Redesigning a minibinder against a Clostridioides difficile protein

The target is the Bypass of forespore C C-terminal domain-containing protein from Clostridioides difficile.

Target sequence: MSEVQSTGDTDTKVDPAKFNKYTLETEDEFIVLYKYDKEGKKELVEKTDISIGALPKKVQDEIKKGIILNSEDEAYTRLEEFGS

Starting binder: NRERQKKIKRALLFIKIALGQARIFYEKARNGEMSREEAIAEIRRKRERLLELIREVLALAAKEPDREFKREALRIVREVYRAFEEVWRDIRR

Backbone model:
């Protein structure tokens, strides 16, 4: 089964800003941490139990667009801010 | 060993986050942004996750030879658990 065709528009173009970066994104109302390699291949780092609904709407909107981070440590620091 | 300590630190982070989210749900219920029943359900879910994370820390800490690291990890668990249970008790009053 080709996942590229099932995603519709297709050719899964990744924003170059994400290359070689970590991102905080959403999945099923929860925050997920991904790592993009320099070719834009996405790798799951951690699926958290952090609820989007507990966050301010502005933060929810930012995460839905994807928050780009330079390191794993920076990502976990950002996550701690969400829970305070 | 460093991998064990990393796992403990990560679990402690999510333990602290669970408390923070429970406090947010509590405050939403108090200011009318969420019903009390909805807040209870959400905080109960966070409590279940908190307890899972605590069990993970306790299991890993039992194997941890660094006594100072272990003591600090367990102090954090106790502190957060106490604070969480206050929120849990207060939302159900």
């Amino acid at each position: 089964m080709s996942e590229v065709q099932s995603t519709g528009d297709t050719d899964t173009k990744v924003d170059p800003a994400k290359f070689n970066k970590y991102t905080l994104e959403t999945e099923d109302e929860f925050i997920v941490l991904y790592k993009y390699d320099k070719e834009g291949k996405k790798e799951l780092v951690e699926k958290t139990d952090i609820s989007i609904g507990a966050l301010p709407k502005k933060v929810q909107d930012e995460i839905k667009k994807g928050i780009i981070l330079n390191s794993e440590d920076e990502a976990y620091t950002r996550l701690e801010e969400f829970g305070s | 060993n460093r991998e064990r300590q990393k796992k403990i630190k990560r679990a402690l982070l999510f333990i602290k986050i669970a408390l923070g989210q429970a406090r947010i749900f509590y405050e939403k219920a108090r200011n009318g942004e969420m019903s009390r029943e909805e807040a209870i359900a959400e905080i109960r879910r966070k409590r279940e996750r908190l307890l899972e994370l605590i069990r993970e820390v306790l299991a890993l800490a039992a194997k941890e030879p660094d006594r100072e690291f272990k003591r600090e990890a367990l102090r954090i668990v106790r502190e957060v658990y106490r604070a969480f249970e206050e929120v849990w008790r207060d939302i159900r009053r």

All structures and binding outcomes here are computed predictions, and none has been measured.

The first candidate changes I17Q and I24W in the binder's first helix. I17 rests against target I50, L79 and G83, and I24 against target A54. The pair gives a predicted worse binder than the start, with no reliable bound arrangement. A polar amide may suit the nonpolar patch poorly, or tryptophan may be too bulky.

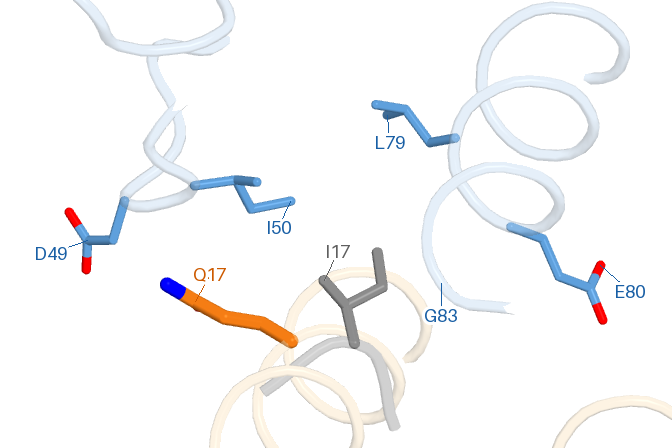
I17Q near target I50, L79 and G83, with the old side chain gray, the new one orange and target residues blue. Throughout, dashed lines are the polar contacts of just the one model drawn; some don't hold up in repeat predictions, and the text doesn't count them.

Next come I24L and K28F. I24 contacts target A54, while K28 hydrogen-bonds to the backbone of target G53. This binder should bind less avidly than the current lead, still the starting design. The model cannot place it confidently. Phenylalanine cannot make lysine's hydrogen bond, though the altered shape at position 24 could also matter.

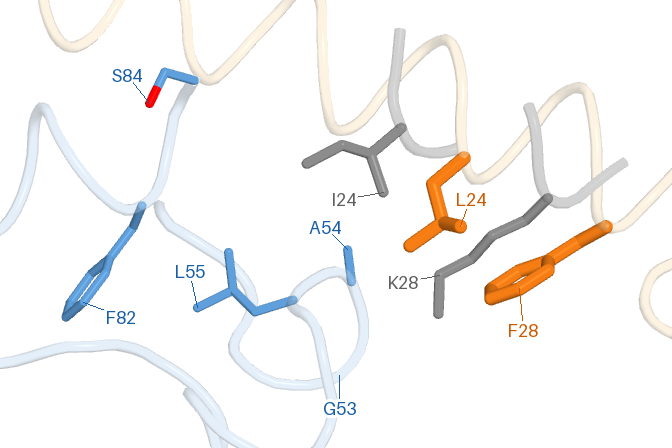
I24L and K28F near target G53 and A54.

R10L and Q21H alter two polar residues. R10 forms a salt bridge with target E46; Q21 lies against target I50, S51 and A54 and hydrogen-bonds to the S51 backbone. The interface is likely worse than the current lead's. No dependable complex emerges, perhaps because leucine lacks the charge or histidine lacks glutamine's reach.

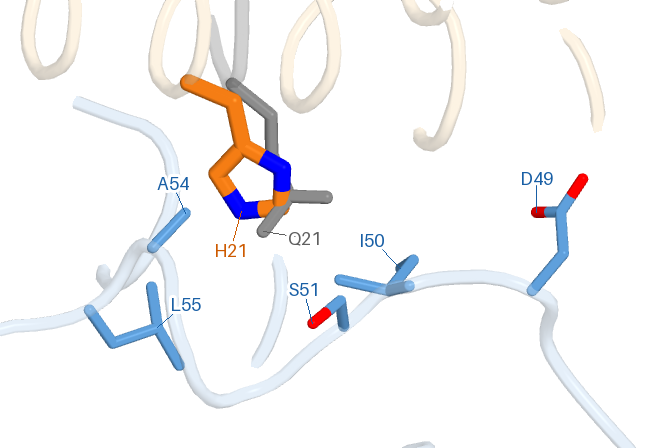
Q21H near target I50, S51 and A54.

R49E reverses a charge in the second helix, where R49 touches target D49 and forms a salt bridge with it. Recognition of the target is predicted to continue essentially unaltered, so the current lead stays. E49 still touches D49, now like charge against like, and binder K46 loses its hydrogen bond to target S51. The original salt bridge apparently contributes little.

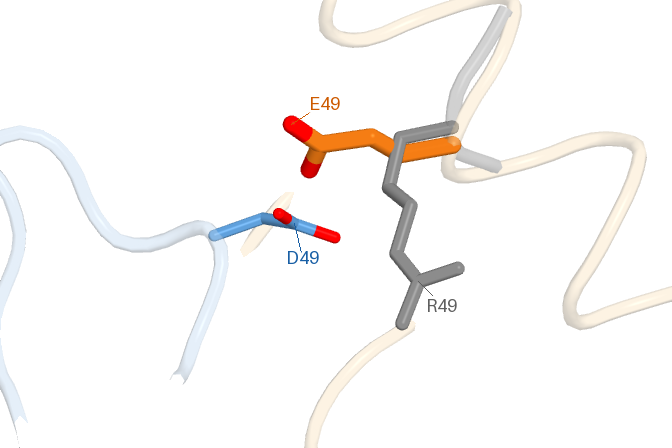
R49E beside target D49.

F25H changes a first-helix ring that lies on target A54. The complex is likely looser than with the current lead, and its arrangement is uncertain. Histidine is smaller and more polar, so it may cover alanine's methyl group less well.

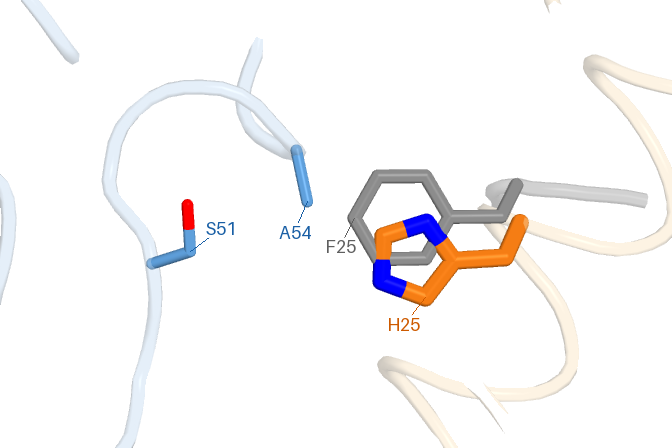
F25H near target S51 and A54.

The next candidate combines L13I and I17V. L13 contacts target Y76 and E80, and I17 contacts target I50, L79 and G83. The prediction is a far better binder, which becomes the current lead. I13 adds L79 to its contacts, V17 keeps I50 and G83 but releases L79, and binder R10 switches its salt bridge from target E46 to E72. These β-branched side chains may seat the helix more snugly, but neither can be credited alone.

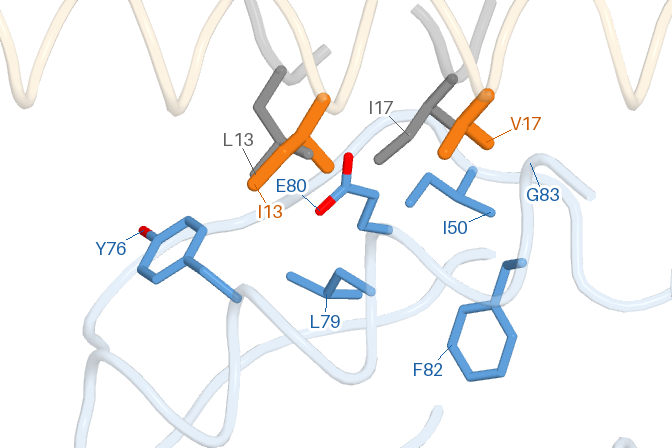
L13I and I17V near target I50, Y76, L79, E80 and G83.

K16M changes a first-helix lysine that now forms a salt bridge with target E80. This binder should bind less avidly than the current lead. Methionine still touches E80 but is uncharged, suggesting that the charge pairing matters more than simple contact.

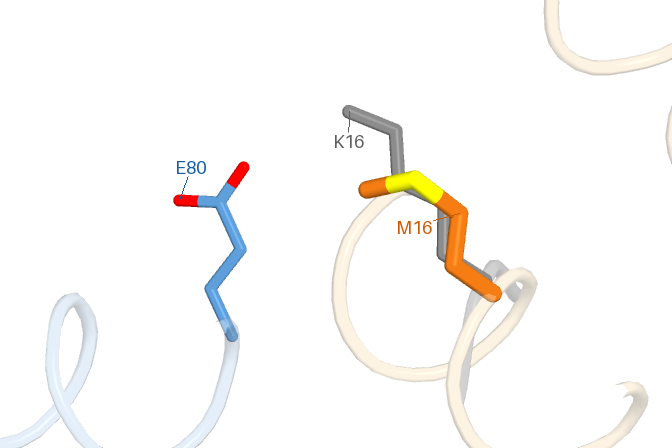
K16M beside target E80.

F14M replaces a first-helix ring nestled against target E46, T48, I50, Y76 and L79. The interface is likely worse than the current lead's. M14 retains T48, I50 and Y76 but loses the others. Its flexible chain may be more costly to hold in place.

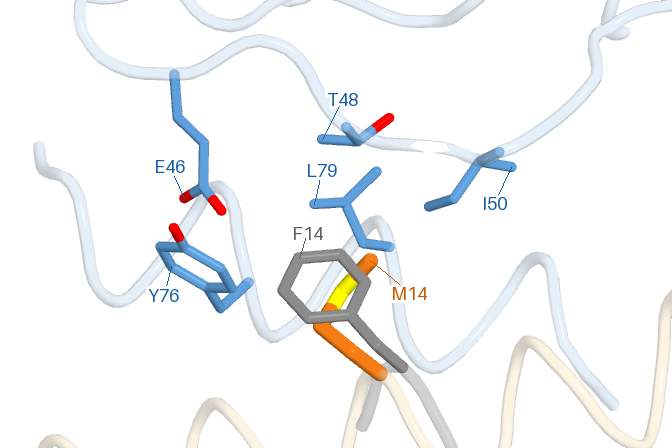
F14M among target E46, T48, I50, Y76 and L79.

F25Y and R49K come together. F25 sits on target A54, and R49 pairs with target D49. Recognition is expected to deteriorate. Both new residues touch the same partners, but the salt bridge disappears, binder R10 no longer rests on target E72, and binder Q21 leaves A54. Since R49E was tolerated, tyrosine's hydroxyl is the likelier cause, though it is not tested alone.

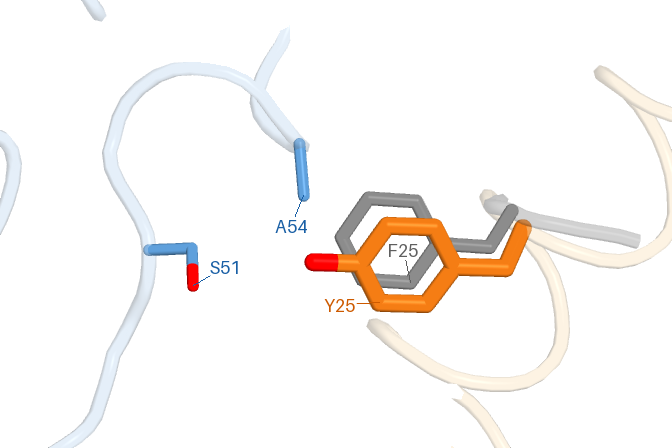
F25Y near target S51 and A54.

F14L returns to the ring touching target E46, T48, I50, Y76 and L79. The complex is likely tighter, and this candidate becomes the current lead. L14 keeps only Y76, while binder R49 gains a salt bridge to target E46. Contacts alone do not explain why leucine helps where methionine hurts; its compact, branched shape may fit better.

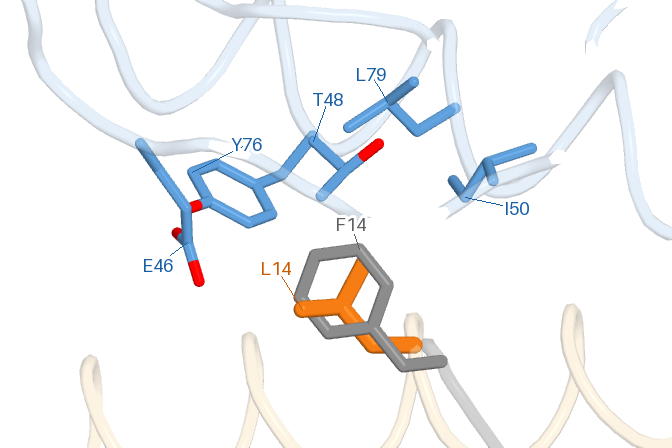
F14L among target E46, T48, I50, Y76 and L79.

F25L puts an aliphatic side chain in place of the ring on target A54. The result is a predicted far worse binder. L25 makes no lasting contact with the target. Taken with the histidine result, this suggests that the site needs both reach and a nonpolar face.

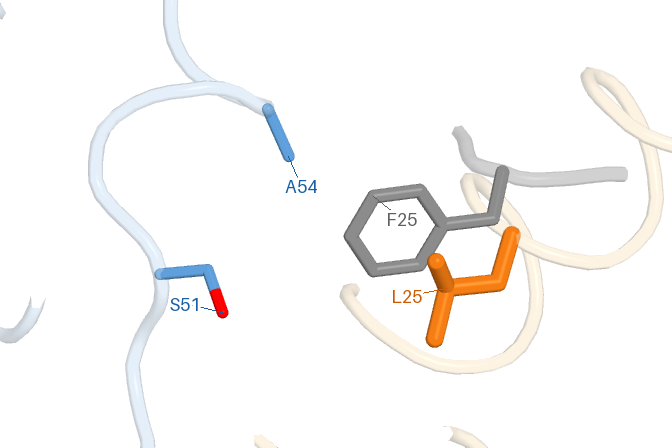
F25L near target S51 and A54.

R10Y changes an arginine that now lies against target E72 and Y76 and forms salt bridges with E72 and D73. This binder should bind more avidly, and it becomes the current lead. Y10 rests on all of those residues and hydrogen-bonds to the D73 backbone. Binder K6 and K9 take up salt bridges with E72 and D73 respectively, and binder L14 reaches target E46. The ring probably improves packing while the lysines supply the charge.

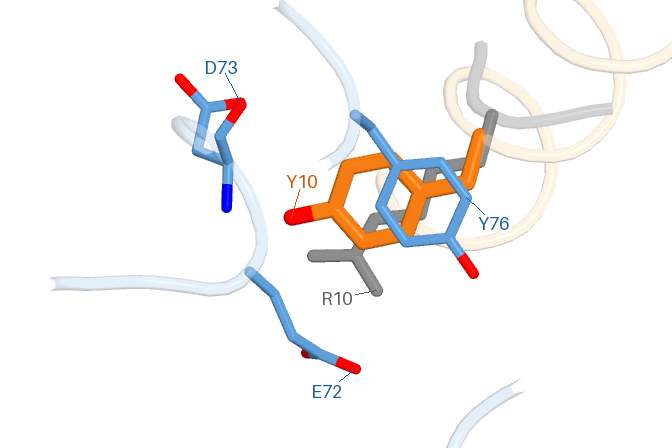
R10Y near target E72, D73 and Y76.

K16E and G20L both fall in the first helix. K16 pairs with target E80, and G20 only grazes target G83. The interface is likely far worse than the current lead's. E16 has no persistent target contact, and L20 presses on G83 while binder V17 loses it. Repulsion from E80 and crowding by leucine could each contribute.

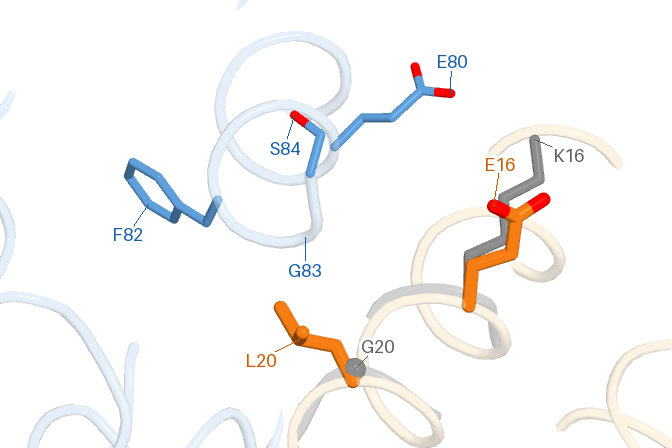
K16E and G20L near target E80 and G83.

I13M changes the residue lying on target Y76, L79 and E80. Recognition is predicted to deteriorate. M13 keeps Y76 and E80 but loses L79, although binder V17 gains contact with E80. An unbranched chain seems to fill the space beside L79 less well.

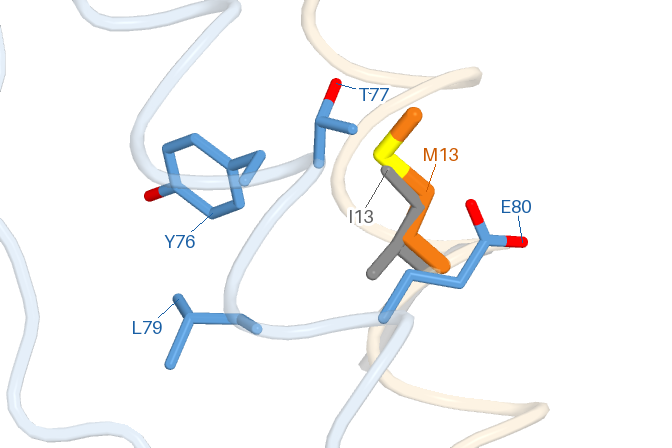
I13M near target Y76, L79 and E80.

R49Y replaces an arginine that now pairs with target E46 and touches target D49. The complex is likely about as tight as before, and the current lead is kept. Y49 lies on target T48 and D49 without a salt bridge, again suggesting that positive charge is dispensable here.

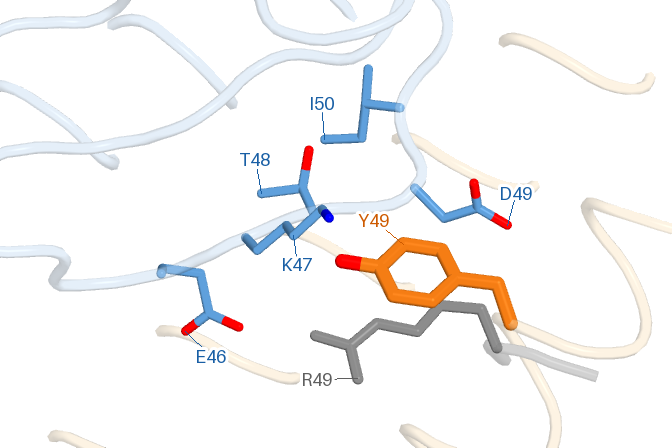
R49Y near target E46, T48 and D49.

Y10R and I13V are made together. Y10 contacts target E72, D73 and Y76, hydrogen-bonding to the D73 backbone, and I13 contacts target Y76, L79 and E80. This is a predicted worse binder. V13 keeps the same partners and R10 pairs with E72, but the hydrogen bond goes, along with the K6 and K9 salt bridges and the L14 contact with target E46. Undoing R10Y could explain the decline, leaving valine's effect unresolved.

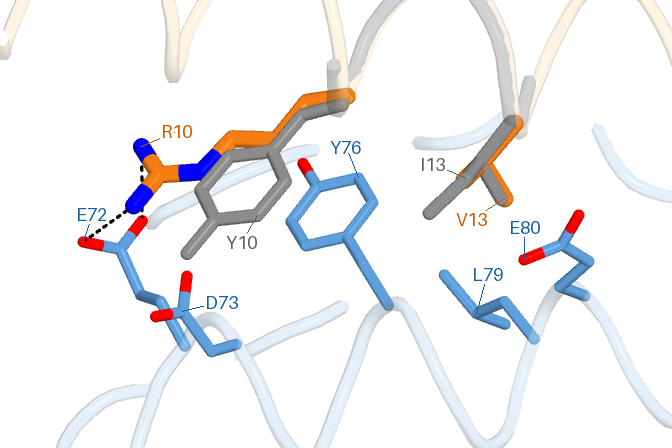
Y10R and I13V near target E72, D73, Y76, L79 and E80.

Y10W and R49H alter both helices. Y10 lies on target E72, D73 and Y76, while R49 contacts target E46 and D49. This binder should bind far less avidly than the current lead, and the model finds no convincing placement for it. Position 49 has tolerated other changes, so tryptophan's bulk is the stronger suspect, though histidine is not ruled out.

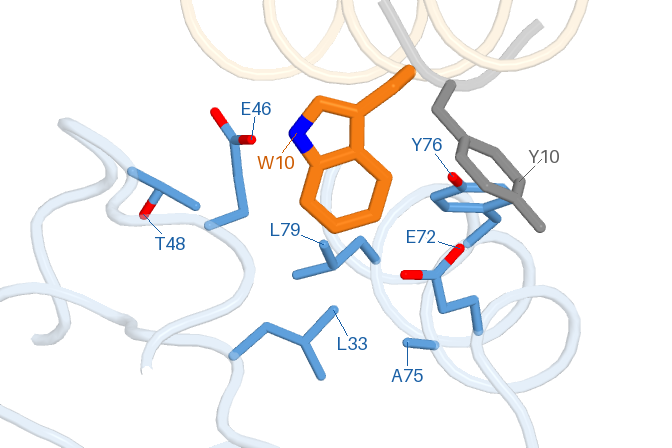
Y10W near target E46, E72 and Y76.

The best design overall carries R10Y, L13I, F14L and I17V. It has a confidently modelled interface and is predicted to bind far better than the start.

Final binder: NRERQKKIKYALILIKVALGQARIFYEKARNGEMSREEAIAEIRRKRERLLELIREVLALAAKEPDREFKREALRIVREVYRAFEEVWRDIRR

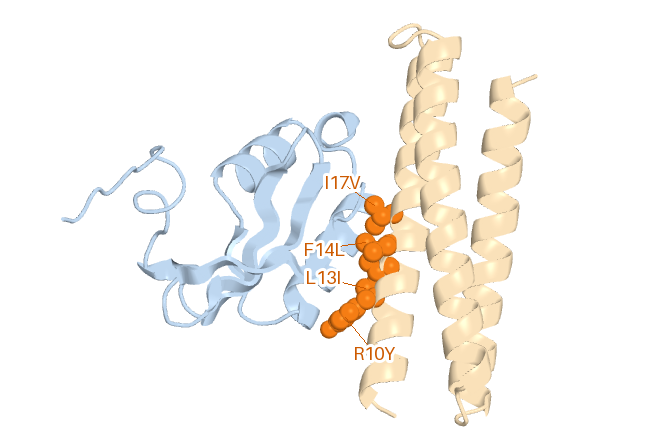
The final complex, with the target pale blue, the binder pale orange and side chains that differ from the start as orange spheres.

The predictions favor an interface carried mainly by the binder's first helix. At its center they favor compact, branched, nonpolar side chains: I13 against target Y76 and L79, L14 against target E46, T48 and Y76, and V17 against target I50 and G83. Position 10 does best with tyrosine, while binder K6, K9 and K16 meet the target's acidic E72, D73 and E80. Further along, binder Q21 hydrogen-bonds to the target S51 backbone, and I24 and F25 cover target A54, with phenylalanine preferred at 25. In the second helix, K46 hydrogen-bonds to target D49 and S51, and position 49 is comparatively tolerant.

The predictions argue against methionine at 13 or 14, losing the positive charge at 16, and smaller or more polar residues at 25. Extra bulk at 10, 20 or 24 and glutamine at 17 are also suspect, although each appears only alongside another change.